Side-chain swaps in an antibody Fv against a bacterial DUF1108 protein

The binder covers a patch of a bacterial DUF1108 family protein where a strand lies beside a helix, mixing acidic and hydrophobic side chains. All structures here are computed, and each change in binding is a model's estimate, not a measurement.

Target: MYYKTDDVCQKIINVDGFDFRLRVKKRAYSVEIVVLDHEGNSIDGILVSDENDLYTALDILKQSIYEWIGY

Starting Fv, numbered sequentially along each chain: VH: EVQLQESGPGLVKPSETLSLTCTVSGFSPSRPSDSWVRQPPGKGLEWLGVMSSFGFPLYNSVFKSRLTISKDNSKNQVSLKLSSVTAADTAVYYCARTIGPGRLLGYWGQGTLVTVSS VL: DIVLTQSPDSLAVSLGERATINCRASESLYLGGHDYLHWFQQKPGQPPKLLIYRASNRASGIPDRFSGSGSRTDFTLTISSLQAEDVAVYYCHQSKFFPSTFGGGTKVEIK

Initially, CDR-H2 sits on the target's helix around T56 and D59, the light chain follows the target's strand through L47, and CDR-H3 reaches both. This design is the first baseline.

Heavy-chain G100→K is predicted to bind far more weakly. The CDR-H3 glycine hydrogen-bonds through its backbone to target E67, and with lysine the model finds no reliable placement for the binder. Despite the nearby acid, the loop probably needs glycine's small size or flexibility. The swap is dropped.

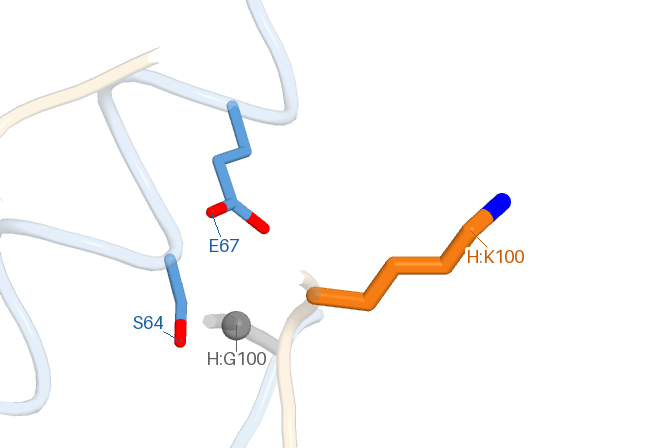
Heavy-chain G100→K near target S64 and E67, with the old side chain gray, the new one orange and target residues blue. Here and below, any dashes link polar atoms that lie close in one sampled model; the text counts only contacts that most of the models share.

Heavy-chain R31→H + light-chain F98→Y is expected to help. In CDR-H1, arginine only grazes target Q63, whereas histidine rests against Y66. In CDR-L3, tyrosine keeps phenylalanine's contact with target I46, reaches I60 and forms a backbone-to-backbone hydrogen bond with L47. Either better-seated ring could be responsible, and both enter the baseline.

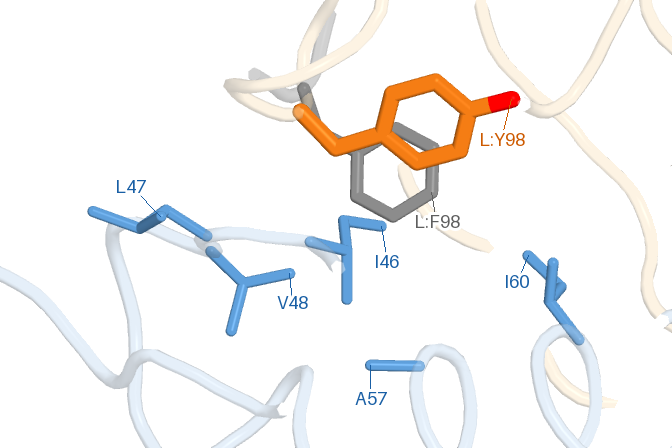
Light-chain F98→Y with target I46, L47, V48, A57 and I60.

Heavy-chain G55→A + light-chain S95→N leaves predicted binding about level. The CDR-H2 position skims target D59 either way, and the CDR-L3 position trades a faint contact with target I46 for one with G45. Hydrogen bonds come and go elsewhere, and neither swap is kept.

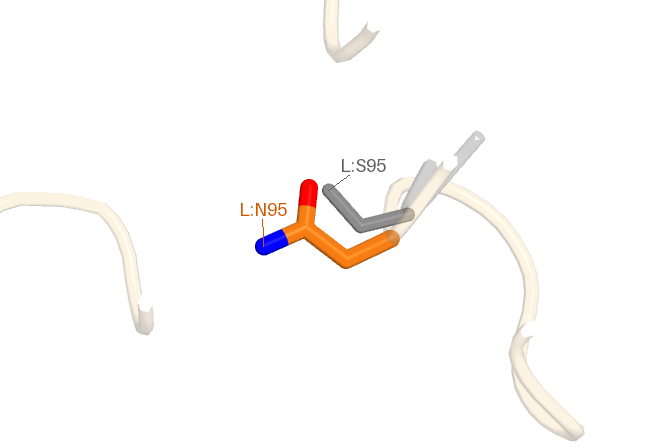
Light-chain S95→N, with no target residue near enough to draw.

Heavy-chain I99→N + light-chain P99→Y is expected to hurt. The CDR-H3 residue loses its slight touch on target Q63 and E67, while the CDR-L3 tyrosine packs against L47, where proline only brushed S49. The binder shifts, and heavy-chain V50 leaves target I60. The original residues may support the loop shapes, and both stay.

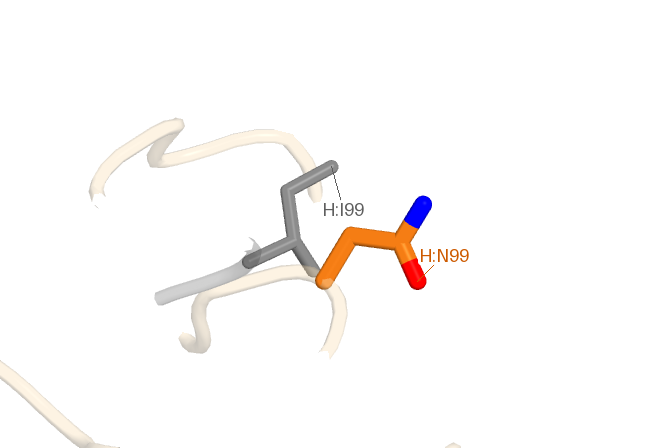
Heavy-chain I99→N, with the old binder laid onto the new pose and no target residue near enough to draw.

With heavy-chain S30→V + light-chain F97→L, the Fv is predicted to bind more tightly. Serine has no lasting contact from CDR-H1, but valine meets target Y66 and Y71. Leucine extends the CDR-L3 contact from target L47 to V48 and S49. Heavy-chain H31 also gains hydrogen bonds to target D59. Better hydrophobic packing is a plausible cause, and the pair is carried forward.

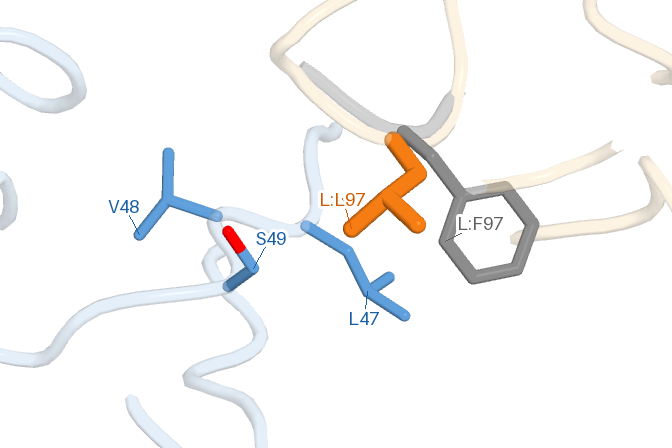
Light-chain F97→L with target L47, V48 and S49.

Heavy-chain R103→S is expected to be a much weaker binder. This CDR-H3 arginine forms a salt bridge with target D44, hydrogen-bonds to the G45 backbone and lies against I46 and I60. Serine hardly reaches that site, and heavy-chain H31 also loses target D59. Arginine's long hydrocarbon stem and charged tip appear well matched to this mixed surface, so it remains.

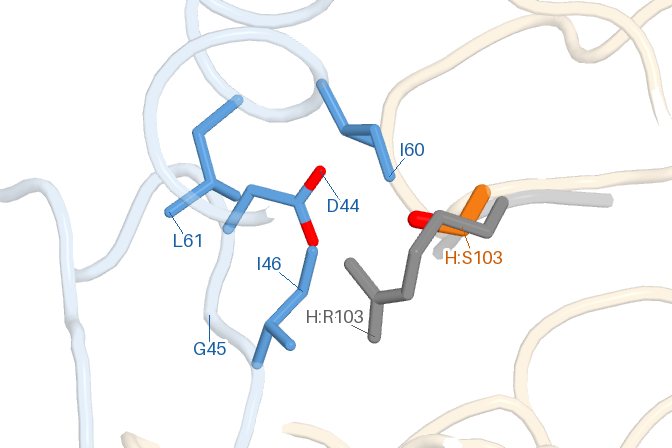
Heavy-chain R103→S with target D44, G45, I46, I60 and L61.

Light-chain G32→A is expected to be a stronger binder. The CDR-L1 glycine's backbone hydrogen bond to target S42 gives way to alanine packing against V34 and D44, and light-chain H34 moves its hydrogen bond from the target's S42 backbone to that of I43. The methyl group probably fills a small gap. This variant becomes the baseline.

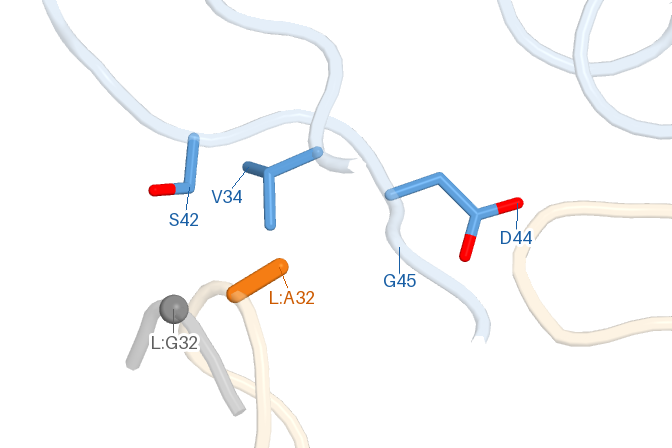
Light-chain G32→A with target V34, S42, D44 and G45.

Heavy-chain P29→N + light-chain P99→A is predicted to bind more weakly. Asparagine in CDR-H1 only grazes target Q63 and E67, alanine gives up proline's faint touch on S49, and heavy-chain H31 loses target D59. Neither proline contributes much contact, so lost loop rigidity may be the cost. Both prolines stay.

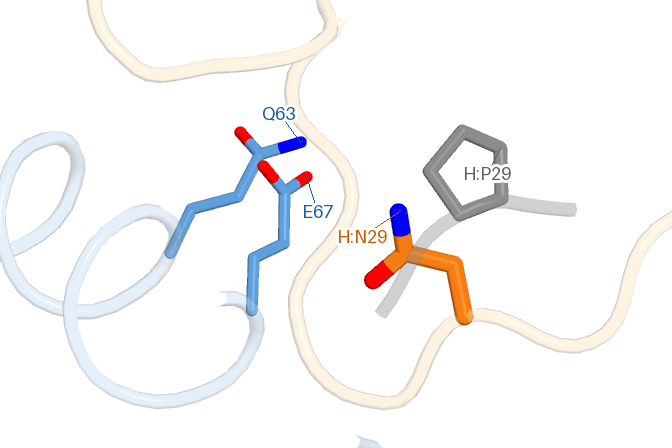
Heavy-chain P29→N with target Q63 and E67.

Heavy-chain F54→G makes little difference to predicted binding. The CDR-H2 residue stops packing against target D59, but its backbone hydrogen bond to that aspartate survives, suggesting the ring is dispensable. The baseline stands.

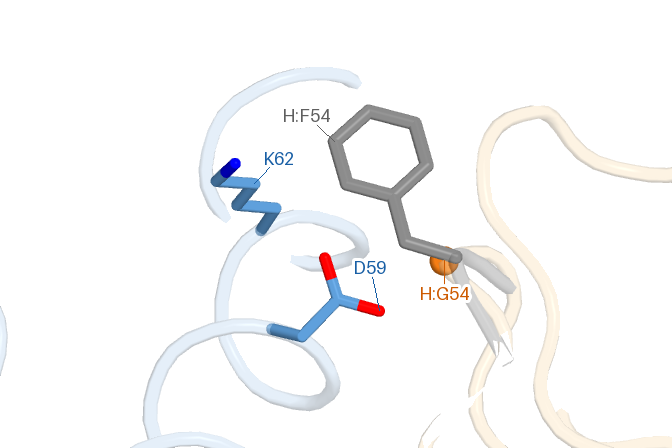
Heavy-chain F54→G with target D59 and K62.

Heavy-chain L58→T + G102→Y is expected to hurt. Threonine keeps leucine's CDR-H2 packing against target D53 and T56 and adds hydrogen bonds to both. Tyrosine retains glycine's backbone bond to target D44, while heavy-chain H31 loses target D59. The swapped residues' contacts do not explain the decline, though tyrosine may strain CDR-H3. Both are discarded.

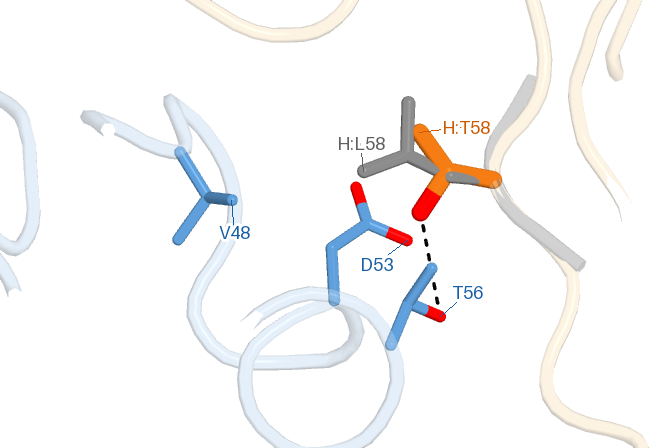
Heavy-chain L58→T with target V48, D53 and T56.

For heavy-chain P101→G + light-chain A32→D, predicted binding is essentially unchanged. Glycine gives up proline's packing against target D44 and takes over the backbone bond to E67 from heavy-chain G100. Aspartate still touches target V34 and forms a salt bridge with R23, but sits near the like-charged E32. Attraction and repulsion may cancel, and neither swap is adopted.

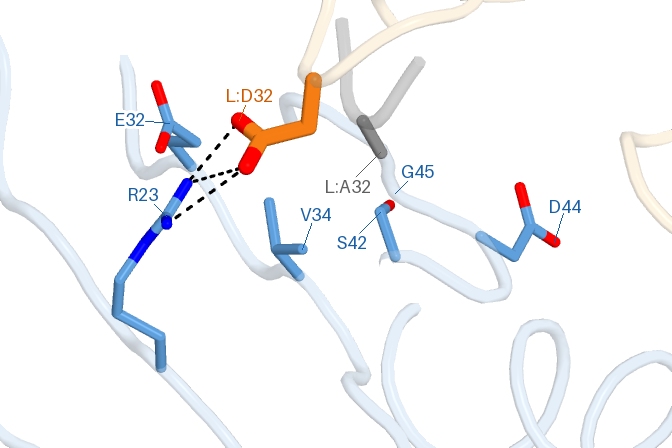
Light-chain A32→D with target R23, E32, V34, S42, D44 and G45.

Heavy-chain F54→N + light-chain S95→N is expected neither to help nor to hurt. The heavy-chain asparagine adds a side-chain hydrogen bond to target D59, the light-chain one has no persistent contact, and heavy-chain P101 and G102 let go of target D44. Heavy-chain position 54 again looks tolerant. The baseline is retained.

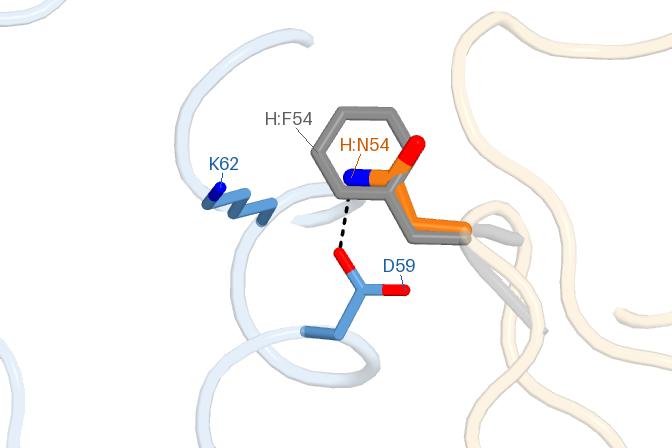
Heavy-chain F54→N with target D59 and K62.

Heavy-chain P101→Y + light-chain L31→S is predicted to bind about as well as the baseline. Tyrosine lies against target I43, S64 and E67 instead of D44. In CDR-L1, serine replaces leucine's broad packing on target E32, V34 and G45 through L47 with a hydrogen bond to E32. A gain may be masking a loss, and the pair is set aside.

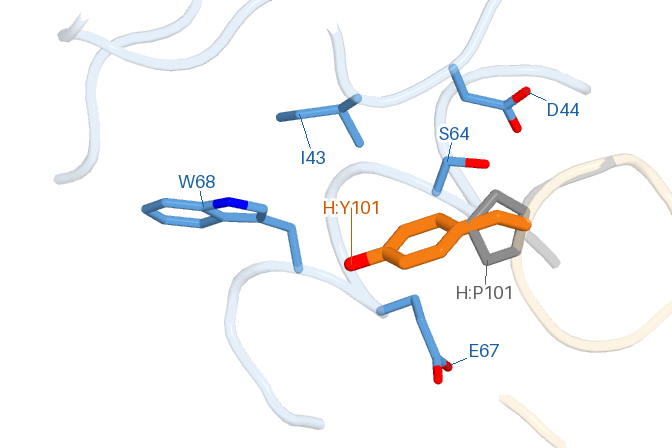
Heavy-chain P101→Y with target I43, D44, S64, E67 and W68.

Heavy-chain F56→L + P101→L brings no clear change in predicted binding. The CDR-H2 contact moves from target T56 and D59 to Y55 and T56, and the CDR-H3 leucine adds I43 to D44. Heavy-chain H31 loses target D59 here too, so that loss alone need not be costly. Neither swap is kept.

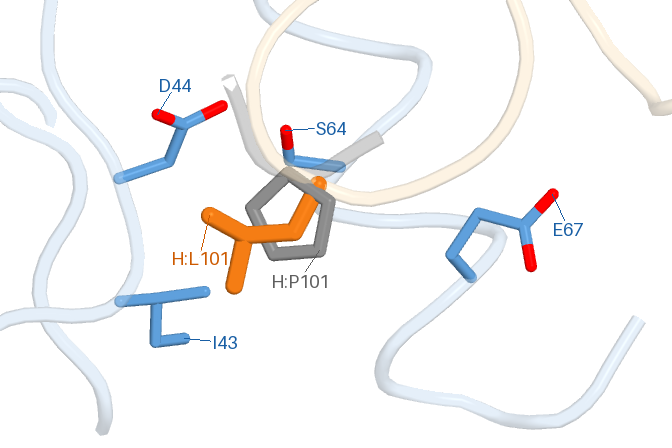
Heavy-chain P101→L with target I43, D44, S64 and E67.

Light-chain G33→A is expected to be neutral. Both CDR-L1 residues merely brush target S42, so the added methyl apparently has no gap to fill. Glycine stays.

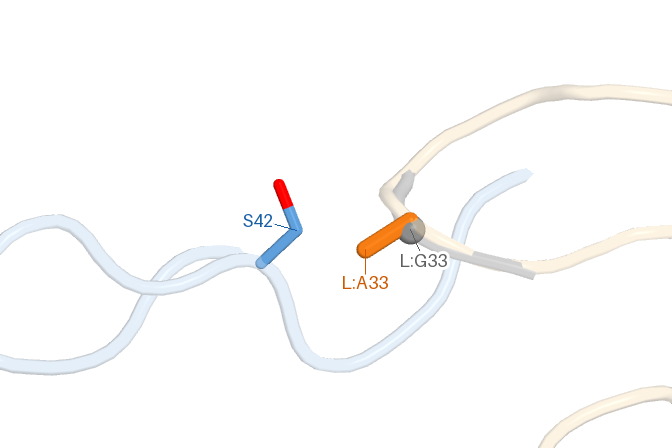
Light-chain G33→A with target S42.

The best design combines heavy-chain S30→V + R31→H with light-chain G32→A + F97→L + F98→Y. It has a confidently modelled interface and is predicted to bind far more tightly than the start.

Final Fv: VH: EVQLQESGPGLVKPSETLSLTCTVSGFSPVHPSDSWVRQPPGKGLEWLGVMSSFGFPLYNSVFKSRLTISKDNSKNQVSLKLSSVTAADTAVYYCARTIGPGRLLGYWGQGTLVTVSS VL: DIVLTQSPDSLAVSLGERATINCRASESLYLAGHDYLHWFQQKPGQPPKLLIYRASNRASGIPDRFSGSGSRTDFTLTISSLQAEDVAVYYCHQSKLYPSTFGGGTKVEIK

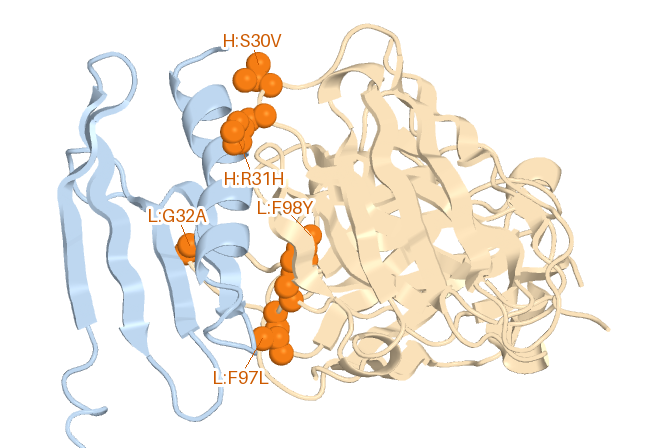
The whole final complex, with the target pale blue, the binder pale orange and side chains that differ from the start as orange spheres.

The predictions favor a binder that joins the target's strand and helix. The clearest needs are arginine at heavy-chain 103, spanning target D44, I46 and I60, and glycine at heavy-chain 100. Alanine at light-chain 32 fits against target V34. With support only from paired swaps, light-chain L97 and Y98 suit the target from I46 to S49, and heavy-chain V30 and H31 suit its Y66. CDR-H2 holds target D59 largely through backbone bonds, and heavy-chain 54 and 101 accept varied side chains.

The predictions argue against lysine at heavy-chain 100 or a short side chain at 103. More tentatively, they discourage replacing light-chain P99 or heavy-chain P29 and I99, or combining threonine at heavy-chain 58 with tyrosine at 102. Added hydrogen bonds alone are no dependable route to tighter predicted binding.